The site on this DUF6984 domain-containing protein from Paraburkholderia poses a problem of mixed chemistry. Its strands carry acidic side chains next to leucines and valines, while the surrounding loops add a tryptophan and charges of both signs. A binder has to cover the greasy parts without leaving charged groups cut off from water and unpaired.

Target sequence: MDRELTDCEKSFIREVAARLDPEDGARLTHDLANAHAEPMLDDGSLILFHIDGYQRPQERGQHTYPYEGTLKDADGAVVDVLLLADPADRLFQLEFLRWGDGPLKKPDWTTLKIVHISDRGKF

Starting nanobody sequence: QLQLVESGGGLVQAGGSMRLSCAASGTIIKYKFGWHRQAPGKQRELVAKIFDDVTLYDDSVKGRFTISRDNTKNTVYLQMNSLKVEDTAVYYCAARNRLGWRPRYWGQGTQVTVSS

Computed backbone of the complex, before any changes:
């Protein structure tokens, strides 16, 4: 079932939007304002966004925004926070990559740092 | 499937230096890499990570350890300077595809022992 985004999720996405070129940032800000979240995995490490009134293209070609987060999980393990766009550059997914053993526990958003990632291509 | 082999470990006196290597069986460009360590009776912990030219270090090793990569040799390095007895551990290289649902690949580990 879809849920509202948390304040931490919204804040992260806004910080990414503020760092993008103005047109791209405005689009992400608009998508965020109309988004609902669907957790896709039990540990909360993958979240699919649904944007009101938007039908995603069916072709593959998702890519990351050029900024990602790093934070600590509840046990101190490092976690990368990835924001993904669909092929039409619309807000798509949020992923947590935990470097510790086992599933994601509880991200400590107070430890969040945002880094610029040099992007040589989309996957 | 990416295979990783660590080398360069051994015995070193406190204050000394050592360089670990992590040789990959294929191109490393799309992967994030991390050096982890595991002391006896402790959980494995990340001490350094690298993707592209972005690095992150655990506070206990900042200023002493340097992670780097050579894409032409498909190798990731950990330069360890000013070694302390508490750095004694098995050091593991790990690789992850940027997307987190894919499995993490581990090397077999290399022992680093720092004597006083």
């Amino acid at each position: 079932m879809d849920r509202e985004l948390t304040d931490c999720e919204k804040s992260f996405i806004r910080e990414v939007a503020a760092r993008l070129d103005p047109e791209d940032g405005a689009r992400l800000t608009h998508d965020l304002a109309n988004a609902h979240a669907e957790p896709m995995l039990d540990d909360g490490s993958l979240i699919l966004f649904h944007i009101d009134g938007y039908q995603r293209p069916q072709e593959r070609g998702q890519h990351t925004y050029p900024y990602e987060g790093t934070l600590k999980d509840a046990d101190g393990a490092v976690v990368d926070v990835l924001l993904l766009a669909d092929p039409a550059d619309r807000l798509f997914q949020l992923e947590f990559l935990r470097w510790g053993d086992g599933p994601l526990k509880k991200p400590d958003w107070t430890t969040l740092k945002i880094v610029h990632i040099s992007d040589r291509g989309k996957f | 499937q990416l295979q990783l082999v660590e080398s360069g470990g051994g015995l070193v006196q406190a204050g000394g230096s050592m360089r670990l290597s992590c040789a990959a069986s294929g191109t490393i460009i799309k992967y994030k890499f991390g050096w982890h360590r595991q002391a006896p009776g402790k959980q494995r912990e990340l001490v350094a990570k690298i993707f592209d030219d972005v690095t992150l270090y655990d506070d206990s090793v900042k200023g002493r350890f340097t992670i780097s990569r050579d894409n032409t040799k498909n190798t990731v390095y950990l330069q360890m300077n000013s070694l302390k007895v508490e750095d004694t551990a098995v050091y593991y290289c790990a690789a992850r595809n940027r997307l987190g649902w894919r499995p993490r690949y581990w090397g077999q580990g290399t022992q680093v022992t720092v004597s006083s």

Every structure and binding effect here is computed rather than measured. Numbering is sequential along each chain and follows no antibody scheme. Mutations always belong to the binder, and each candidate is compared with the parent sequence, meaning the best design so far.

## Candidate 1: V54I, R98K, L99P

Computationally, the binder carrying V54I, R98K and L99P binds less well than the parent sequence. In the parent, Val54 of CDR2 rests against target Val115 and Ile117, while Arg98 of CDR3 hydrogen-bonds to target Thr64 and pairs with Glu68. Binder Leu99 only grazes the surface. The candidate has no reliable pose, so we cannot tell which mutation does the damage.

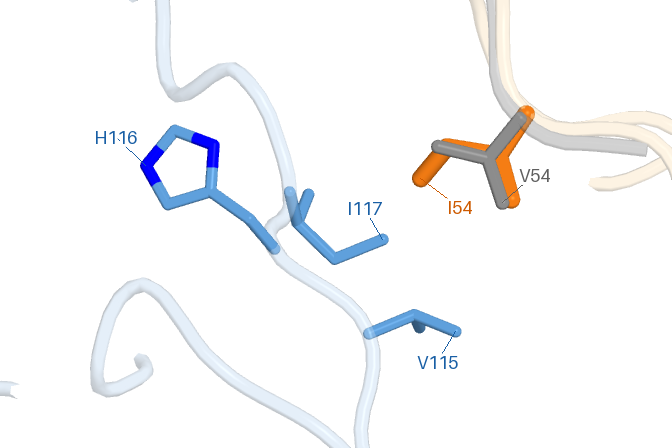
V54I is overlaid on the parent's pose, with the old side chain gray, the new one orange, and target Val115, His116 and Ile117 blue. Only one of the repeated predictions is pictured each time, with dashes for its possible hydrogen bonds; the text follows the consensus of the predictions, so the two can differ.

## Candidate 2: K32Y, G34R, K49F

After K32Y, G34R and K49F, the modelled interface is plausibly less stable. Binder Lys32 in CDR1 forms salt bridges with target Glu68 and Asp80, and binder Lys49 in CDR2 also pairs with Asp80. Both lie against target Trp99, which binder Gly34 just brushes. No dependable pose emerges, but aromatic rings cannot replace those charges, and an arginine may crowd the glycine's space.

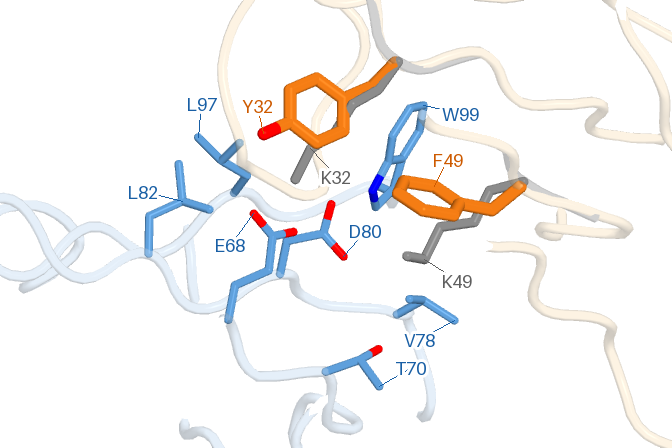
K32Y and K49F are overlaid on the parent's pose near target Glu68, Asp80 and Trp99.

## Candidate 3: D52H, R98I, G100K

D52H, R98I and G100K are predicted to make the binder neither tighter nor looser, so the parent stays. In CDR2, His52 trades a hydrogen bond to target Ser118 for packing against Ile117. Binder Ile98 gives up the arginine's polar contacts and meets target Leu82 and Phe123, while binder Lys100 hardly engages. Nonpolar gains appear to offset polar losses.

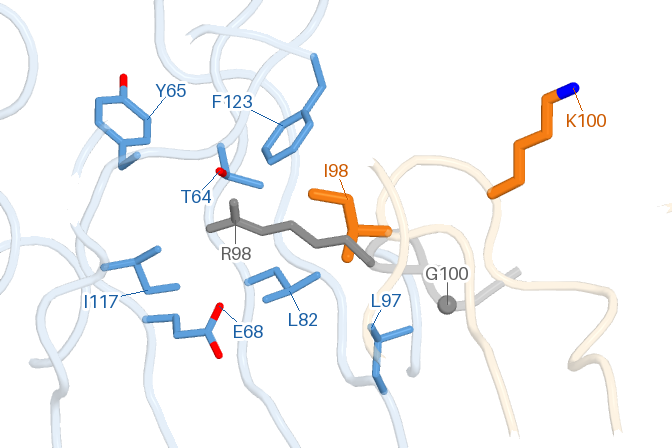
R98I and G100K are shown with target Thr64, Glu68, Leu82 and Phe123.

## Candidate 4: K49N, D52S

The variant with K49N and D52S is expected to bind less tightly than the parent. Asparagine lacks the charge that binder Lys49 offers target Asp80, and has less reach toward Val78 and Trp99. D52S also alters the hydrogen-bond partner of target Ser118. Losing the salt bridge is a reasonable explanation, though the pose is too uncertain to confirm it.

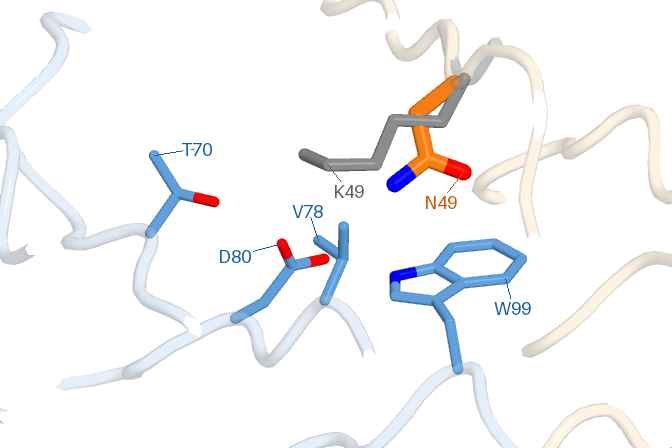
K49N is overlaid on the parent's pose beside target Thr70, Val78, Asp80 and Trp99.

## Candidate 5: R98P, R104L

The computed effect of R98P and R104L is to leave binding about as it is, and the parent is kept. Binder Pro98 leaves target Thr64 and Glu68 for Phe123. Further along CDR3, Arg104 hydrogen-bonds to the backbone of target Trp99 and Gly100 and pairs with Asp101, whereas leucine simply lies against the first two. New hydrogen bonds from binder Arg96 and Trp101 may help compensate.

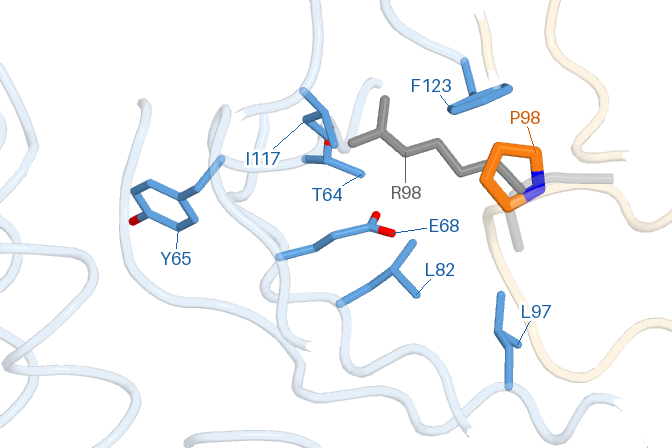
R98P is shown with target Thr64, Glu68 and Phe123.

## Candidate 6: K32N, D52E, V54I

In the calculation, the binder with K32N, D52E and V54I compares unfavorably with the parent. The CDR2 mutations are conservative, enlarging side chains that face target Val115, Ile117 and Ser118. K32N removes the charge shared by target Glu68 and Asp80, making it the natural suspect, but it is not tested alone and the candidate cannot be placed with confidence.

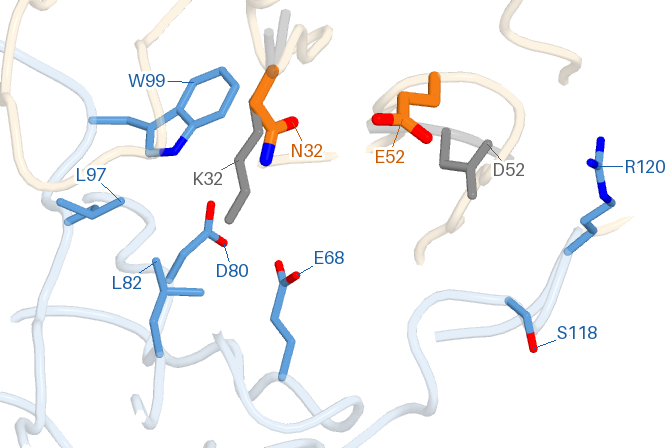
K32N and D52E are shown with target Glu68, Asp80, Trp99 and Ser118.

## Candidate 7: K32R, F51L

With K32R and F51L, the predicted interface is far more stable, and this becomes the parent sequence. Binder Arg32 keeps the salt bridges to target Glu68 and Asp80 and extends its packing from Trp99 to Leu82 and Leu97. Arginine's length and flat guanidinium group suit a spot where acids border hydrophobic side chains. In CDR2, Leu51 meets target Ile117 as the phenylalanine did.

Elsewhere, binder Arg98 shifts from target Thr64 to Phe123, and the backbone of binder Trp101 gains a hydrogen bond to target Glu95. The contacts point toward K32R, although the two mutations are never separated.

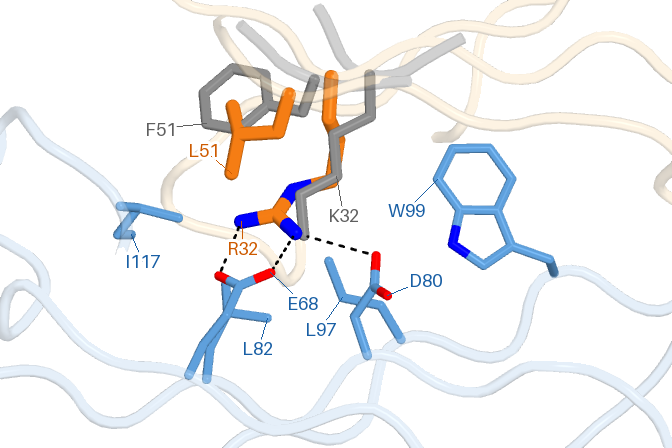
K32R and F51L are shown with target Glu68, Asp80, Leu82, Leu97, Trp99 and Ile117.

## Candidate 8: R98P, W101D

R98P and W101D make for a much looser predicted binder than the new parent. They alter the CDR3 residues that meet target Phe123 and Glu95, and no convincing pose remains. Since proline is tolerated in candidate 5, albeit in another background, suspicion falls on W101D, which removes a large ring and could bring an acid close to target Glu95.

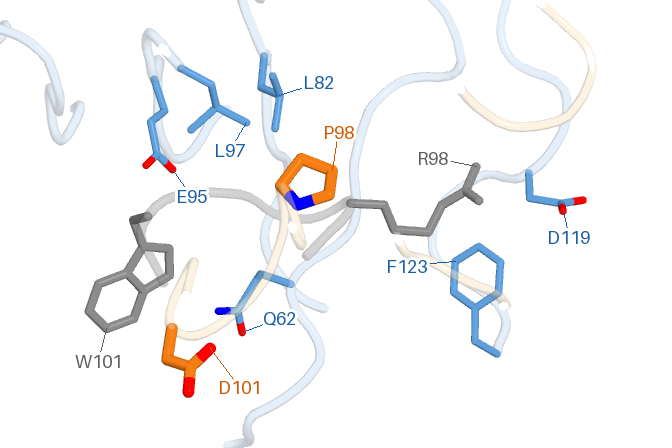
R98P and W101D are overlaid on the parent's pose near target Glu95, Leu97 and Phe123.

## Candidate 9: V54A, L56W, R104W

The variant with V54A, L56W and R104W is predicted to bind more tightly and becomes the parent sequence. Binder Trp104 gives up the salt bridge to target Asp101 but spreads over target Leu97, Arg98 and Trp99, keeping a hydrogen bond to that arginine's backbone. An indole offers both a broad face and a hydrogen-bond donor, which seems to suit this stretch.

In CDR2, Trp56 contacts target Val78 where leucine met Thr70, and binder Lys49 now hydrogen-bonds to that threonine. Binder Ala54 largely withdraws from target Val115. The gain belongs to the three mutations together.

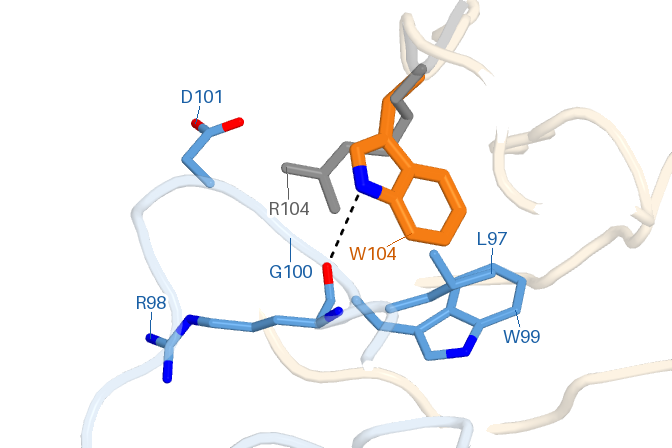
R104W is shown beside the target segment from Leu97 to Asp101.

## Candidate 10: F33L, G100S, W104L

The modelled effect of F33L, G100S and W104L is to weaken binding greatly. Binder positions 33 and 100 make only marginal contact before and after. Binder Leu104 reaches target Trp99 and Gly100 but loses the indole's hold on target Leu97 and Arg98. That loss plausibly matters, though the other mutations could disturb the binder's own conformation.

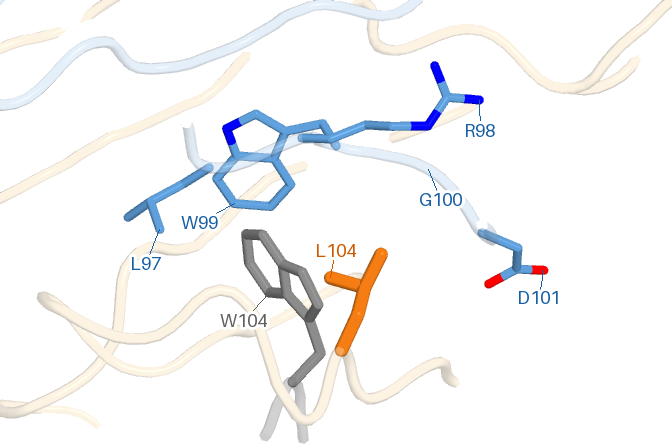
W104L is shown with target Leu97, Arg98, Trp99 and Gly100.

## Candidate 11: D53R, W56F, G100A

Computationally, the binder carrying D53R, W56F and G100A binds far less well than the parent. Asp53 in CDR2 forms a salt bridge with target Arg120, and arginine puts a like charge there instead. Binder Phe56 leaves target Val78 for Val115 and Phe123. Binder Arg53 and Ala100 gain backbone hydrogen bonds, but these apparently cannot offset the repulsion and the loss of binder Trp104's contact with target Arg98.

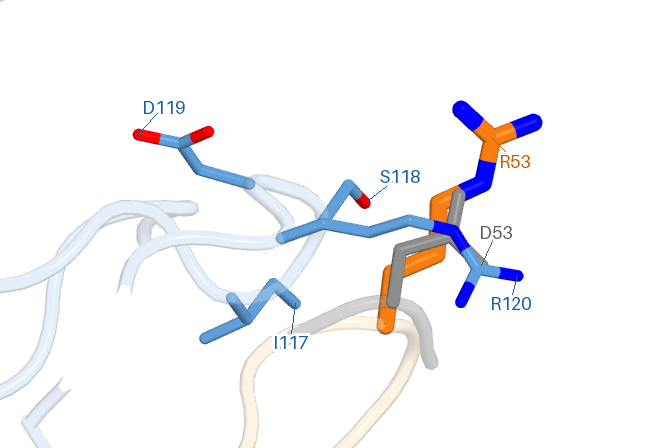
D53R is shown with target Ile117, Ser118, Asp119 and Arg120.

## Candidate 12: R32W, G100N

After R32W and G100N, the interface is expected to be much less stable. Tryptophan offers bulk but cannot pair with target Glu68 and Asp80 as binder Arg32 does. Replacing binder Gly100, which scarcely meets the target, may also restrict CDR3. Both are inferences, since the candidate finds no trustworthy pose.

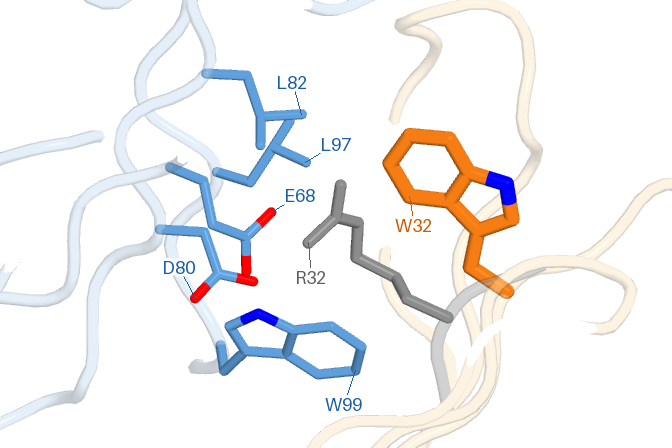
R32W is shown with target Glu68, Asp80, Leu82, Leu97 and Trp99.

## Candidate 13: W56V, R98F

W56V and R98F are predicted to leave the binder far looser than the parent. Valine removes the ring that covers target Val78, while phenylalanine replaces a binder arginine that by now only skims the surface. Lost packing at binder position 56 is one possible cause, but the pose is too poorly defined to say.

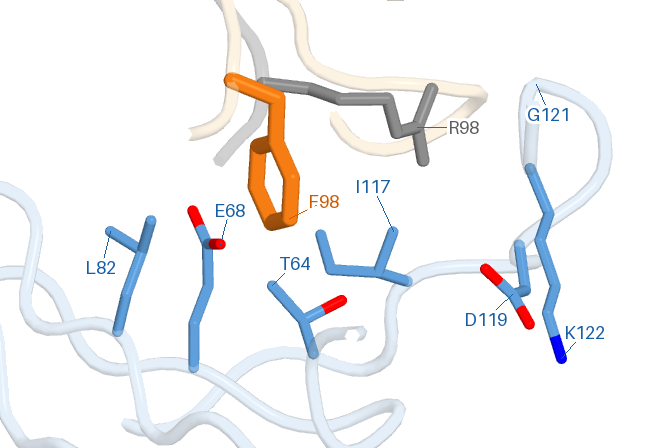
R98F is overlaid on the parent's pose near target Thr64, Leu82, Ile117 and Asp119.

## Candidate 14: A54L, R98Y, L99W

The variant with A54L, R98Y and L99W binds much less tightly in the model. Yet each larger side chain finds partners: binder Leu54 meets target Val115, binder Tyr98 meets target Gly121 and Phe123, and binder Trp99 exchanges target His63 for Gln62, Thr64 and Leu84. Binder Lys49 loses its packing against target Asp80, but the contacts do not really explain so large a drop.

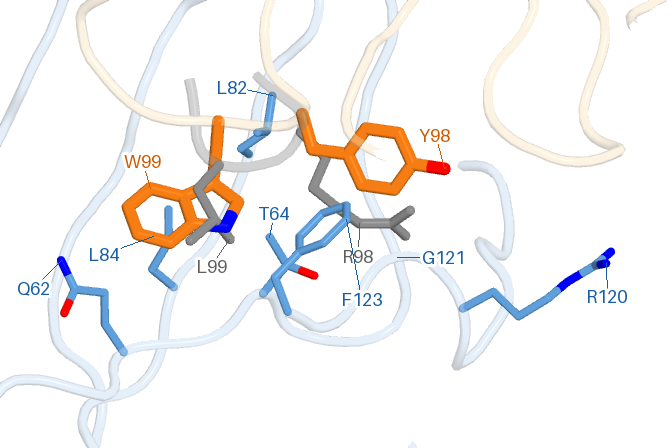
L99W and R98Y are shown with target Gln62, Thr64, Leu84, Gly121 and Phe123.

## Candidate 15: D52I, R98P, G100I

Together, D52I, R98P and G100I sharply weaken predicted binding. Binder Ile52 moves from target Ser118 to Ile117 and Asp119, and binder Ile100 finds no lasting partner. Binder Pro98 settles on target Leu82 and Leu97, the very residues that binder Arg32 loses, while framework His36 leaves target Trp99. The new packing may therefore displace more useful contacts.

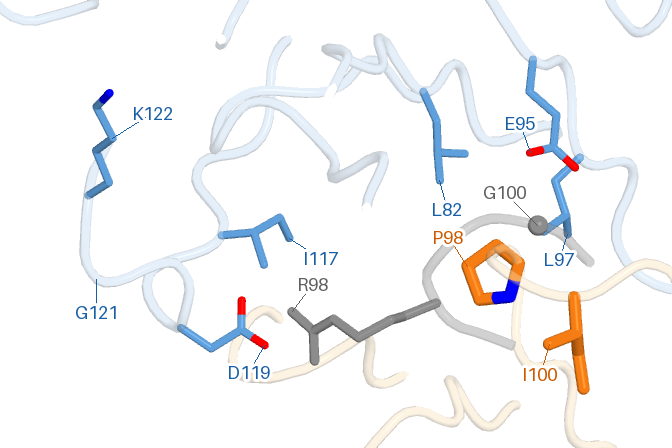
R98P and G100I are shown with target Leu82, Glu95 and Leu97.

## Candidate 16: D52S, L99I

In the calculation, the binder with D52S and L99I binds less well than the parent. Binder Ser52 only brushes target Ser118, against which the aspartate packed, and binder Ile99 leaves target His63 for Gln62, Leu82 and Leu84. Binder Asp53 picks up contacts with Ser118, so gains accompany the losses and no clear cause stands out.

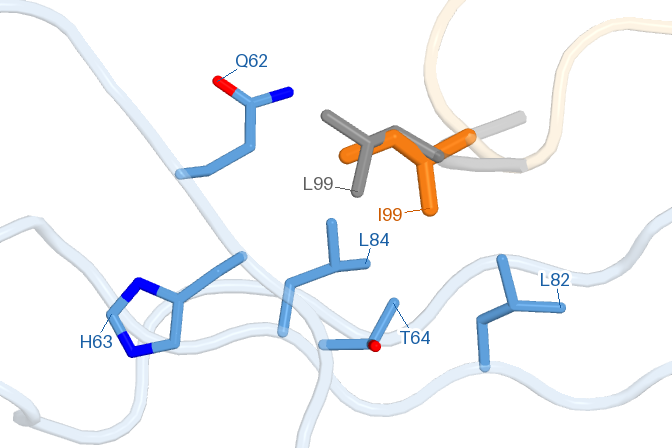
L99I is shown with target Gln62, His63, Leu82 and Leu84.

## Candidate 17: R32H, R98T

With R32H and R98T, the modelled interface is far less stable. Histidine is shorter than arginine and mostly neutral, a poor substitute between target Glu68 and Asp80. Because binder Arg98 makes little contact in the parent, R32H is the likelier cause, though there is no reliable pose to check.

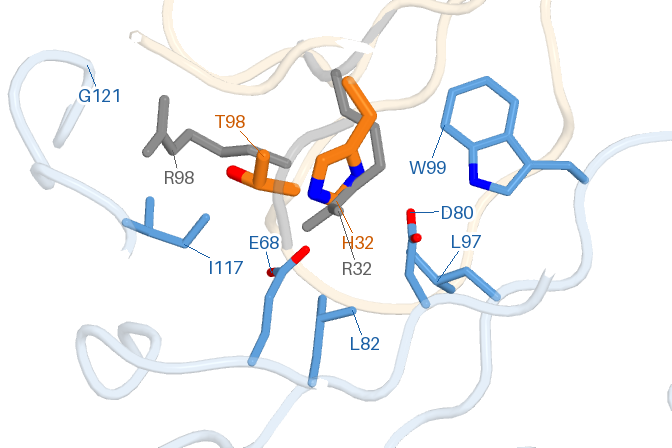
R32H and R98T are overlaid on the parent's pose near target Glu68, Asp80, Leu82 and Trp99.

## What this target wants

The best design overall is candidate 9, which carries K32R, F51L, V54A, L56W and R104W. It is predicted to bind far better than the starting nanobody, and its interface is modelled with confidence.

Final sequence: QLQLVESGGGLVQAGGSMRLSCAASGTIIKYRFGWHRQAPGKQRELVAKILDDATWYDDSVKGRFTISRDNTKNTVYLQMNSLKVEDTAVYYCAARNRLGWRPWYWGQGTQVTVSS

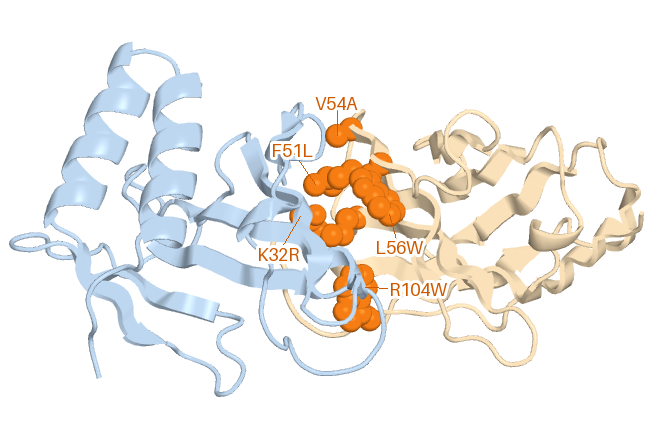
The whole final complex is shown with the target pale blue, the binder pale orange, and side chains that differ from the start as orange spheres.

The predictions favor long, positive side chains facing target Glu68 and Asp80, with arginine at binder position 32 and lysine at 49. Every candidate that removes either charge loses its defined pose, although each carries other mutations too. Around these salt bridges they favor broad packing: binder His36, Leu46 and Trp104 against target Trp99, binder Trp56 against target Val78, and binder Leu51 against target Ile117. At the edges, they favor keeping binder Asp53 opposite target Arg120, binder Asp52 by target Ser118 and binder Leu99 by target His63, while a small residue suffices at binder position 54.

They argue against placing a positive charge beside target Arg120, shrinking the binder's tryptophans at 56, 101 or 104, or adding bulk at binder positions 98 to 100. In these models, extra contacts around the rim do not make up for disturbing the charge pairs and packing at the center.